Engineer: The target is TusB, a sulfurtransferase complex subunit from Gammaproteobacteria, and the design is an 85-residue minibinder.

Target sequence: MILHTVNKSPQNPALKTCLRVAAKDSAILLIEDGVYAALEGTELEGLRDHQVYALAPDVKARGILDKLSSQITLVDYAGFVVLTEQYDCVQSWY

Starting binder sequence: SKEALDEAADEVKEFMKKGIEEAENAKDVDKTIKKIKKKLKKKLDKLLNEVLKLGGTYATRVLTEVLGYVSVSLNKLEAIREANN

Backbone model:
């Protein structure tokens, strides 16, 4: 099981490419500008098929905490570490 | 501080590199890997504390990089354990 981290906004192809190759039992963690994909109304093929997390410090820093899709699970830095323990591998998409 | 964060991150990476070498040469591979994982947890706690102190984009990038490195390193340790069976 893979935890994919994505740090690019949805205008960048990184998340789209990640979603195209991600196995169904993998998870997505949105960090940095990638948290903009967590906004309600984001339309990306395959996004709804995965467990999607967003890093709370990055969400709060961008002022979008009250605008997130209900699909999104927030995690803090400690939660990020816990996620890496729950998944076999971490793959970063820069 | 940024310097303290960088030091904690380097410490984790170096620990994992040396741990893989130790496991490759160990007489009791399972015991060695268990020791490595226990010490790794302590080093990750230290890194997490530095990440929390600094915060921001730089700290997030460093944490992400280190956790990716640790994941690859743990897979190498598992492969060594399986080859020893």
């Amino acid at each position: 099981m893979i935890l994919h981290t994505v740090n690019k906004s949805p205008q960048n192809p990184a998340l789209k490419t990640c979603l195209r190759v991600a196995a169904k039992d993998s998870a997505i963690l949105l960090i940095e500008d990638g948290v903009y994909a967590a906004l309600e109304g984001t339309e990306l093929e395959g996004l709804r098929d995965h467990q999607v997390y967003a890093l709370a410090p990055d969400v709060k820093a961008r002022g979008i905490l009250d605008k997130l899709s209900s699909q999104i699970t927030l995690v803090d830095y400690a939660g990020f570490v816990v996620l890496t323990e729950q998944y076999d591998c971490v793959q970063s998409w820069y | 501080s940024k310097e303290a964060l960088d030091e904690a991150a380097d410490e984790v990476k170096e620990f994992m590199k040396k741990g893989i070498e130790e496991a490759e040469n160990a007489k009791d591979v399972d015991k060695t890997i268990k020791k490595i994982k226990k010490k790794l947890k302590k080093k990750l706690d230290k890194l997490l504390n530095e990440v929390l102190k600094l915060g921001g984009t730089y700290a997030t990038r460093v944490l992400t990089e280190v956790l990716g490195y640790v994941s690859v390193s743990l897979n190498k340790l598992e492969a060594i354990r399986e080859a020893n069976n």

How does it sit?

Analyst: All the structures and binding outcomes here are computed, and none is measured. Binder helix 2 rests Leu48, Val51 and Leu52 against target Tyr77. Along binder helix 3, Thr60, Leu63, Thr64 and Leu67 cover a largely hydrophobic target patch that includes Ile31, Leu55, Phe80 and Val81. Binder Arg61 forms a salt bridge with target Glu32, and binder Ser71 hydrogen-bonds to the target backbone at Asp88 and Val90.

Engineer: Were the binder to carry Val51Thr/Leu52Glu/Asn75Met, how would it fare against the starting design?

Analyst: Likely far better, so this mutant becomes the parent sequence, the base for further substitutions. Binder Thr51 and Glu52 still lie against target Tyr77, and position 75 still only grazes target Asp88 and Cys89. Elsewhere, binder Thr60 gains a hydrogen bond to target Asp58, and binder Leu63 reaches target Tyr77. That suggests better seating, though no single substitution can take the credit.

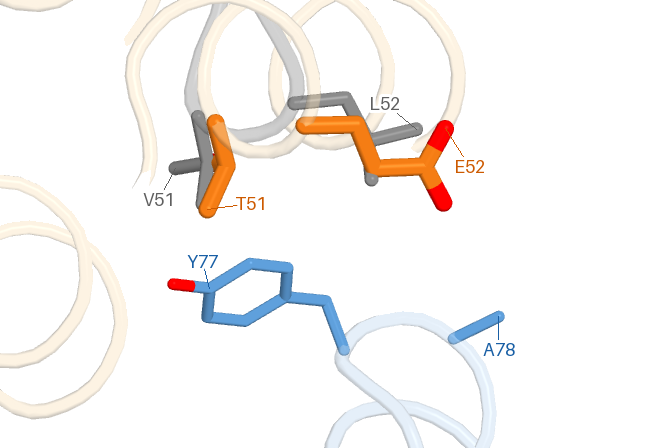
Binder Leu52Glu and Val51Thr beside target Tyr77 and Ala78, with old side chains gray, new ones orange and target residues blue. Here and below, any dashes link polar atoms that lie close in one sampled model; a bond that most other predictions lack is treated as absent in the text.

Engineer: Tell me plainly whether Thr57Ser/Leu63Phe/Met75Glu helps or harms binding.

Analyst: It harms predicted binding severely, and the mutant cannot be placed reliably on the target. In the parent sequence, Thr57 meets target Glu32, and Leu63 fits against target Tyr77 and Phe80. Phenylalanine might crowd those rings, or binder Glu75 might repel target Asp88, but these effects cannot be separated.

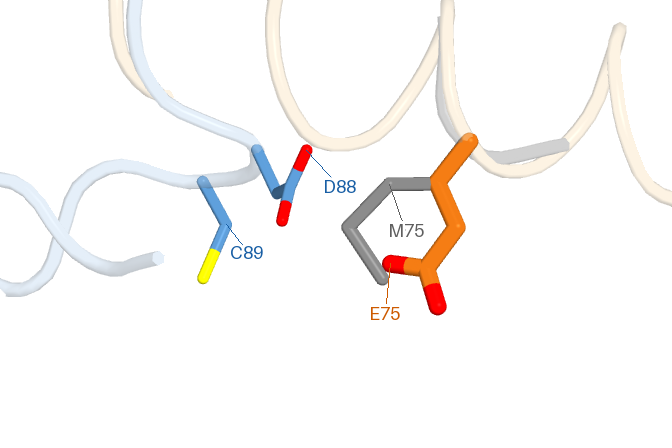
Binder Met75Glu, superimposed on the parent sequence's pose, near target Asp88 and Cys89.

Engineer: What happens to binding in the Glu65Asp mutant?

Analyst: It likely stays put, and the parent sequence stands. Neither acid at binder position 65 holds a steady target contact, so shortening the side chain plausibly matters little.

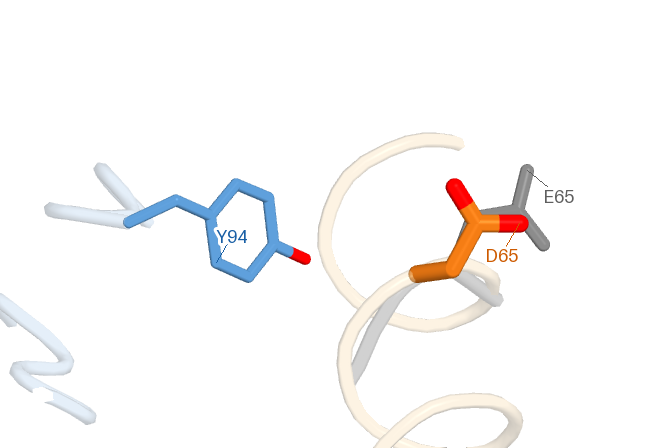
Binder Glu65Asp with target Tyr94.

Engineer: Rank Gly68Val/Leu74Arg against the parent sequence: which binds more strongly?

Analyst: The mutant is predicted to be far stronger and becomes the parent sequence. Binder Gly68 hardly reaches target Val90, whereas valine supplies a hydrophobic side chain that rests on it. Binder Leu74 has no steady partner, whereas arginine forms a salt bridge with target Glu85. Either or both could account for the gain.

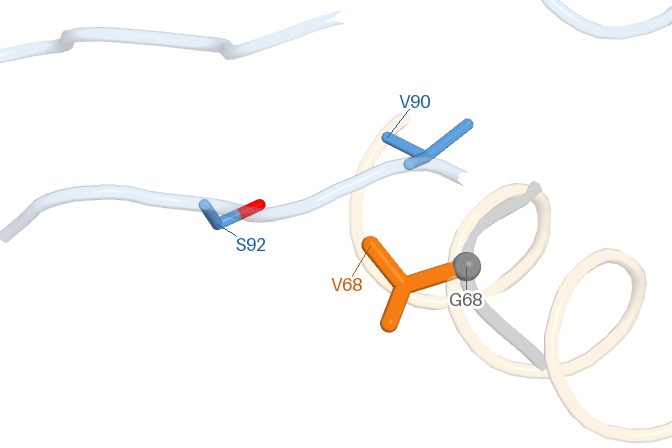
Binder Gly68Val beside target Val90 and Ser92.

Engineer: Is Ala59Phe/Thr64Trp a gain-of-affinity pair?

Analyst: No, it reduces predicted affinity and is dropped. Binder Trp64 keeps threonine's contacts with target Ile31 and Phe80, reaches target Tyr94, and hydrogen-bonds to target Thr5 and Ser92. Binder position 59 stays peripheral. However, binder Thr51 and Glu52 lose target Tyr77, and binder Val68 loses target Val90. The added bulk may buy local contacts by shifting the rest of the interface.

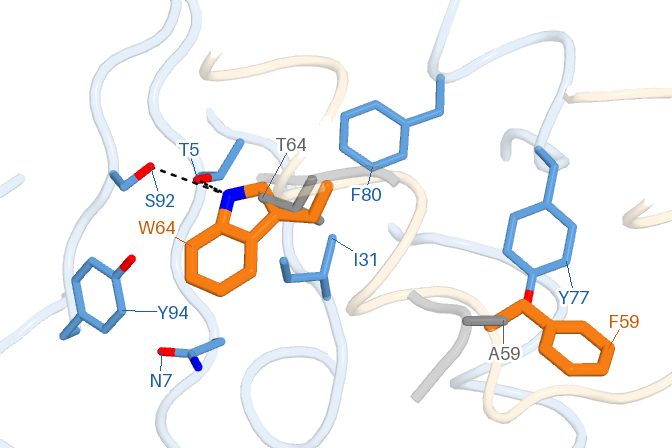
Binder Thr64Trp and Ala59Phe among target Thr5, Ile31, Tyr77, Phe80, Ser92 and Tyr94.

Engineer: How would the binder fare with just Thr64Val?

Analyst: Likely far worse than the parent sequence. Valine has nearly threonine's shape, with a methyl replacing the hydroxyl, yet it loses target Ile31 and keeps only target Phe80. Binder Thr60 also loses its contacts with target Glu32 and Leu55 and its hydrogen bond to target Asp58. I infer that threonine helps seat this stretch of helix, although its hydroxyl shows no hydrogen bond to the target.

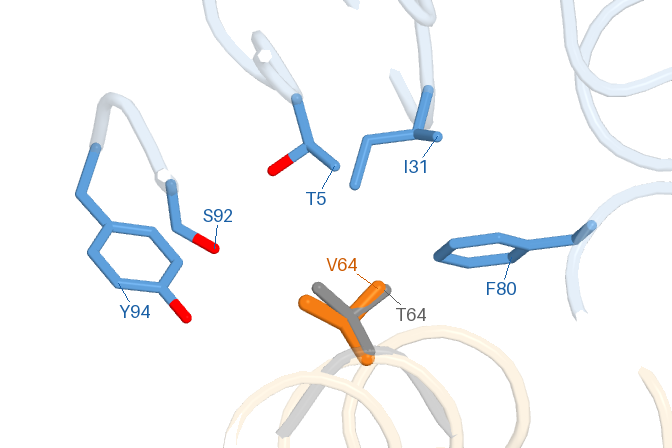
Binder Thr64Val among target Thr5, Ile31, Phe80, Ser92 and Tyr94.

Engineer: Does Thr57Lys help or harm?

Analyst: It harms predicted binding and is not kept. Binder Thr57 now only brushes target Glu32 and Arg62. Lysine lies against that glutamate without forming a salt bridge, and its positive charge may be unwelcome near the arginine.

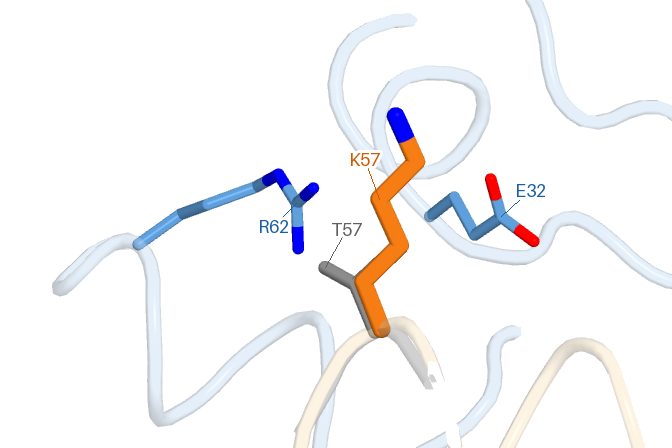
Binder Thr57Lys near target Glu32 and Arg62.

Engineer: What happens to binding with Thr60Leu/Thr64Ile?

Analyst: It is expected to go down, so the parent sequence stays. Binder Leu60 retains threonine's packing and adds target Phe80, but cannot hydrogen-bond to target Asp58. Binder Ile64, like valine, loses target Ile31. More hydrophobic surface apparently does not make up for the two threonines.

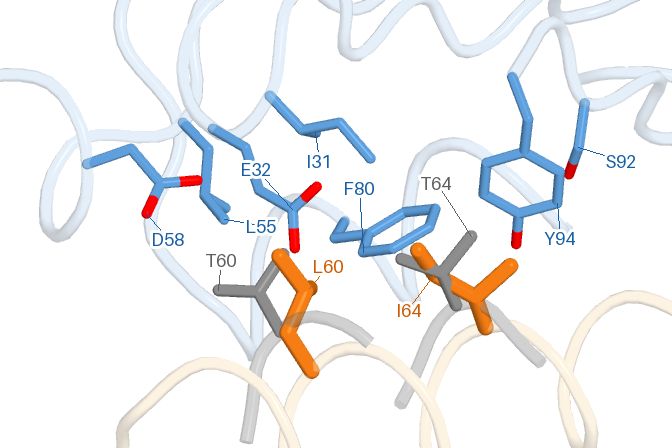
Binder Thr60Leu and Thr64Ile among target Ile31, Glu32, Leu55, Asp58 and Phe80.

Engineer: Which binds more strongly, Lys13Ile/Thr51Ser/Ser73Ala or the parent sequence?

Analyst: The parent sequence, by a wide predicted margin. Binder Ser51 touches target Tyr77 as threonine does, and binder positions 13 and 73 have no steady target partner before or after. The contacts do not explain this loss.

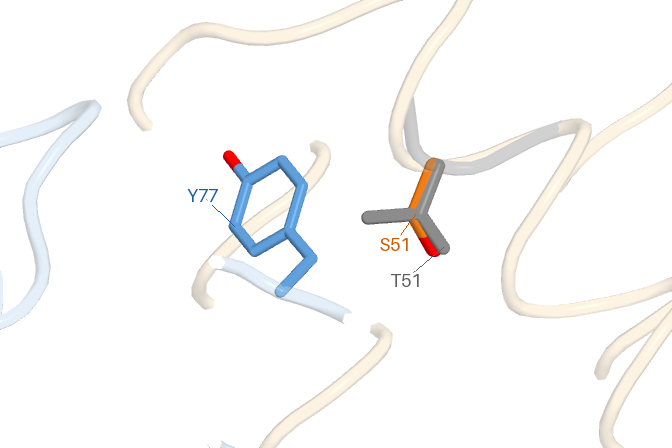
Binder Thr51Ser beside target Tyr77.

Engineer: Is Thr57Asp a gain-of-affinity substitution?

Analyst: Yes, predicted affinity improves, and Asp57 joins the parent sequence. Where threonine makes only glancing contact, aspartate rests against target Glu32 and forms a salt bridge with target Arg62. It also sits close to the negative charges of target Glu32, Asp33 and Asp58. The bridge seems to outweigh that repulsion, which fits lysine's poorer showing here.

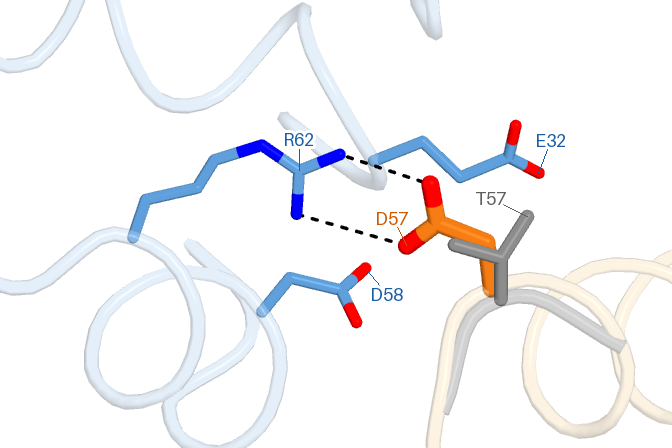
Binder Thr57Asp near target Glu32, Asp58 and Arg62.

Engineer: Were the binder to carry Thr60Val/Val68Gly, how would it fare?

Analyst: Likely worse than the parent sequence. Binder Val60 still meets target Ile31, Glu32 and Leu55 but gives up the hydrogen bond to target Asp58. Binder Gly68 lets go of target Val90, and binder Asp57 comes off target Glu32. Both substitutions remove a contact, so either could be responsible.

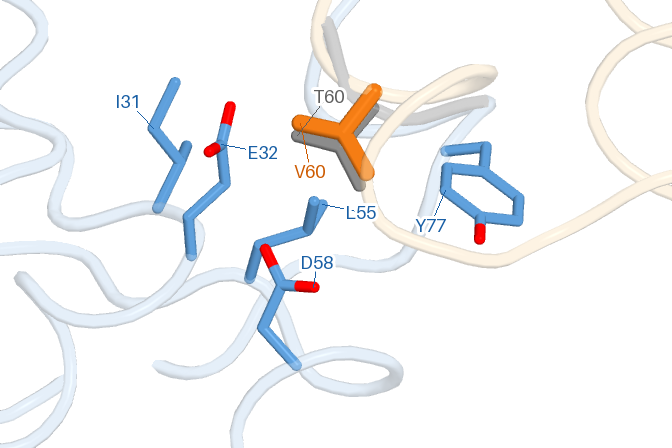
Binder Thr60Val among target Ile31, Glu32, Leu55, Asp58 and Tyr77.

Engineer: Tell me whether Leu63Arg helps or harms.

Analyst: It harms predicted binding greatly, leaving no trustworthy bound arrangement. Binder Leu63 nestles against the rings of target Tyr77 and Phe80. Arginine would put a long, charged side chain in that hydrophobic spot, probably at a high cost in lost hydration. As a lone substitution, it shows that this position matters in itself.

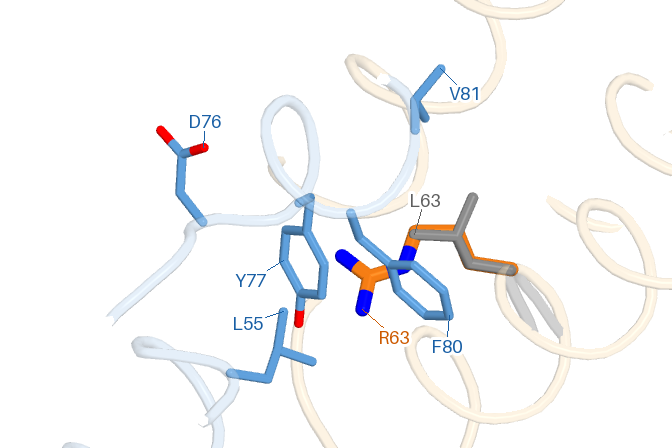
Binder Leu63Arg, superimposed on the parent sequence's pose, near target Leu55, Tyr77, Phe80 and Val81.

Engineer: What happens to binding in the Leu48Arg/Leu63Pro mutant?

Analyst: It is predicted to fall sharply, again without a dependable pose. Binder Leu48 normally covers target Tyr77, Ala78 and Val81, while binder Leu63 covers target Tyr77 and Phe80. Arginine brings charge to a mostly nonpolar surface, and proline may distort helix 3. Their shares of the damage are unknown.

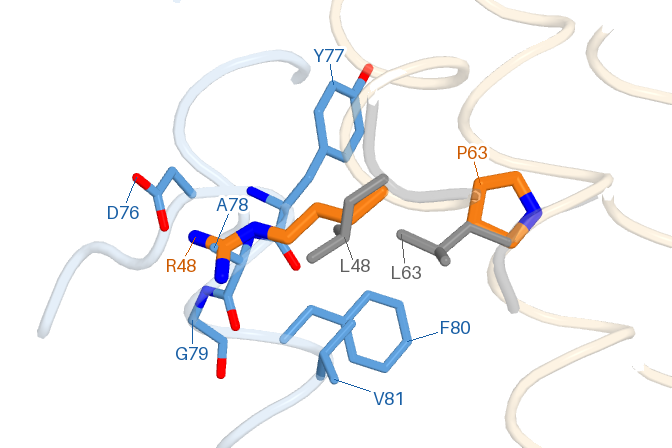
Binder Leu48Arg and Leu63Pro, superimposed on the parent sequence's pose, near target Tyr77, Ala78, Phe80 and Val81.

Engineer: Rank Asp57Thr/Thr60Val/Val68Gly against the parent sequence.

Analyst: The parent sequence is predicted to bind far more strongly. The substitutions remove, respectively, the salt bridge to target Arg62, the hydrogen bond to target Asp58 and the packing against target Val90. The drop exceeds that of Thr60Val/Val68Gly, which supports a contribution from binder Asp57.

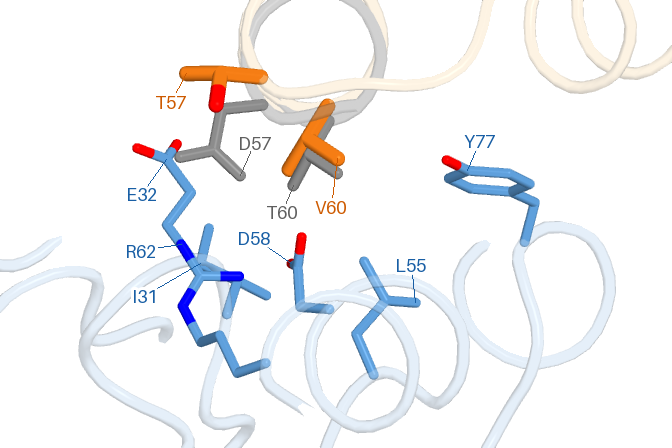
Binder Thr60Val and Asp57Thr among target Ile31, Glu32, Leu55, Asp58, Arg62 and Tyr77.

Engineer: Does Gly55Phe/Thr60Lys/Leu63Val gain affinity?

Analyst: No, computed affinity drops steeply, and no convincing complex emerges. Binder Gly55 sits in a loop skimming target Tyr77, where phenylalanine may strain the backbone. Lysine may be too long for binder Thr60's place beside target Asp58, and valine too short to replace binder Leu63 against target Tyr77 and Phe80. None of these possibilities is isolated.

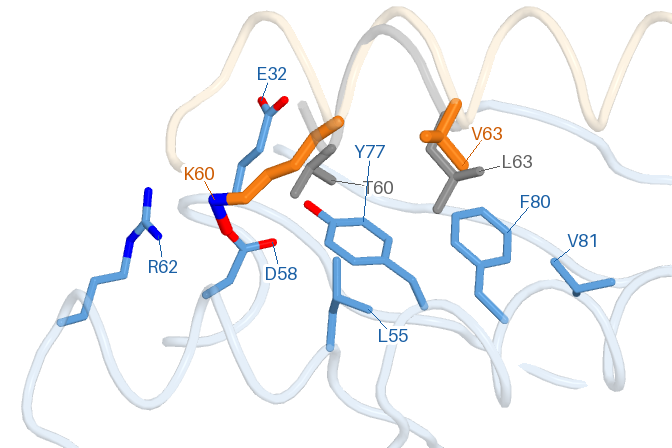
Binder Thr60Lys and Leu63Val with target Glu32, Leu55, Asp58, Tyr77 and Phe80.

Engineer: How would Thr60Val/Thr64Leu fare relative to the parent sequence?

Analyst: Likely far worse. Binder Val60 keeps target Leu55 and picks up target Tyr77, but loses target Ile31, Glu32 and Asp58, hydrogen bond included. Binder Leu64 stays on target Phe80 while trading target Ile31 for Thr5. Once more, nonpolar replacements for these threonines appear to unseat the helix from target Ile31.

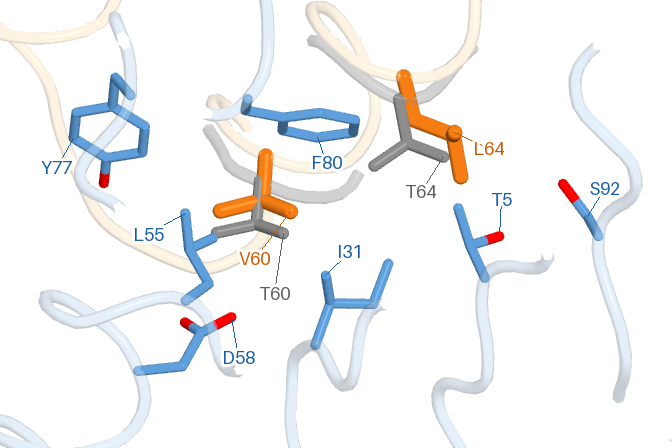
Binder Thr60Val and Thr64Leu among target Thr5, Ile31, Leu55, Asp58, Tyr77 and Phe80.

Engineer: Does Leu48Val/Gly56Glu/Arg61Met help or harm?

Analyst: Neither, really: predicted binding is about level, and the parent sequence stays. Binder Val48 keeps target Tyr77 and Ala78 but loses target Val81, which binder Leu44 picks up. Binder position 56 remains marginal, and Met61 forfeits the salt bridge to target Glu32. That bridge may be dispensable, unless the other substitutions offset its loss.

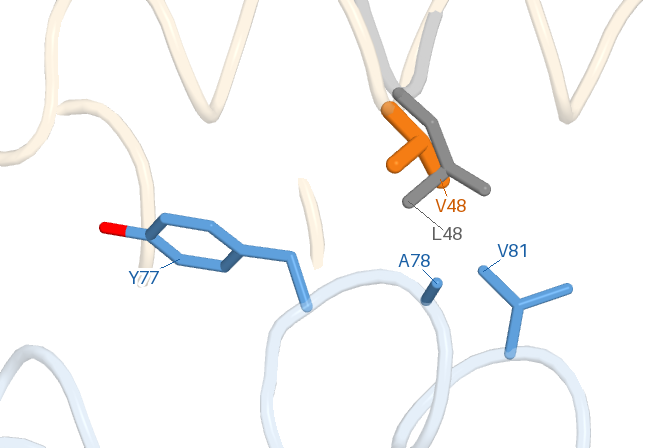
Binder Leu48Val beside target Tyr77, Ala78 and Val81.

Engineer: What happens to binding with Thr51Ser/Glu52Asp/Ser71Gln?

Analyst: It is expected to go down a long way. Binder Ser51 keeps target Tyr77, but the shorter Asp52 scarcely reaches it. Binder Gln71 exchanges serine's hydrogen bond to the target backbone at Val90 for bonds at Thr84 and Tyr87, and loses target Cys89. Binder Gly56 and Thr60 gain hydrogen bonds to target Tyr77, which may reflect a shifted fit. The loss cannot be assigned to one substitution.

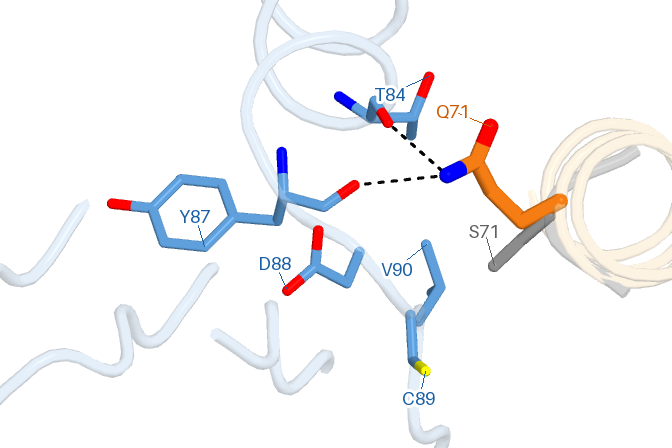
Binder Ser71Gln near target Thr84, Tyr87, Asp88, Cys89 and Val90.

Engineer: Which design comes out best overall?

Analyst: The one carrying Val51Thr/Leu52Glu/Thr57Asp/Gly68Val/Leu74Arg/Asn75Met. It is predicted to bind far better than the starting design, and its interface is modelled with confidence.

Final binder sequence: SKEALDEAADEVKEFMKKGIEEAENAKDVDKTIKKIKKKLKKKLDKLLNETEKLGGDYATRVLTEVLVYVSVSRMKLEAIREANN

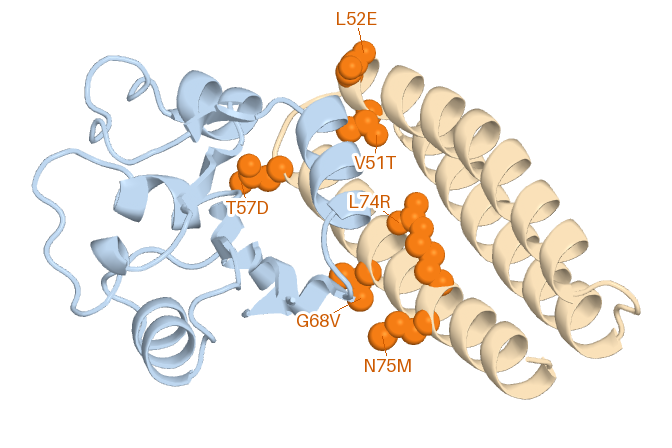
The whole final complex, with the target pale blue, the binder pale orange and side chains that differ from the start as orange spheres.

Engineer: So what does this target want from a binder?

Analyst: The predictions favor a closely fitted hydrophobic center, with binder Leu63 against target Tyr77 and Phe80, flanked by binder Leu48 and Leu67. Beside it they favor threonine at binder positions 60 and 64, both touching target Ile31, with Thr60 hydrogen-bonding to target Asp58.

Around that center, they favor aspartate at binder position 57 for target Arg62 and, as a pair, binder Val68 and Arg74 for target Val90 and Glu85. Binder Thr51 and Glu52 on target Tyr77, Met75 on target Cys89 and Ser71 on the target backbone at Val90 also belong to the favored design, though the evidence comes only from combined substitutions. Binder position 65 tolerates either acid, and Arg61 may be replaceable.

The predictions argue against lysine at binder position 57, arginine at 63 and even the look-alike valine at 64. Every mutant that alters binder Thr60, Leu63 or Thr64 fares worse, alone or in combination, so avoid giving up that fit for extra bulk or hydrophobicity, even when it adds local contacts.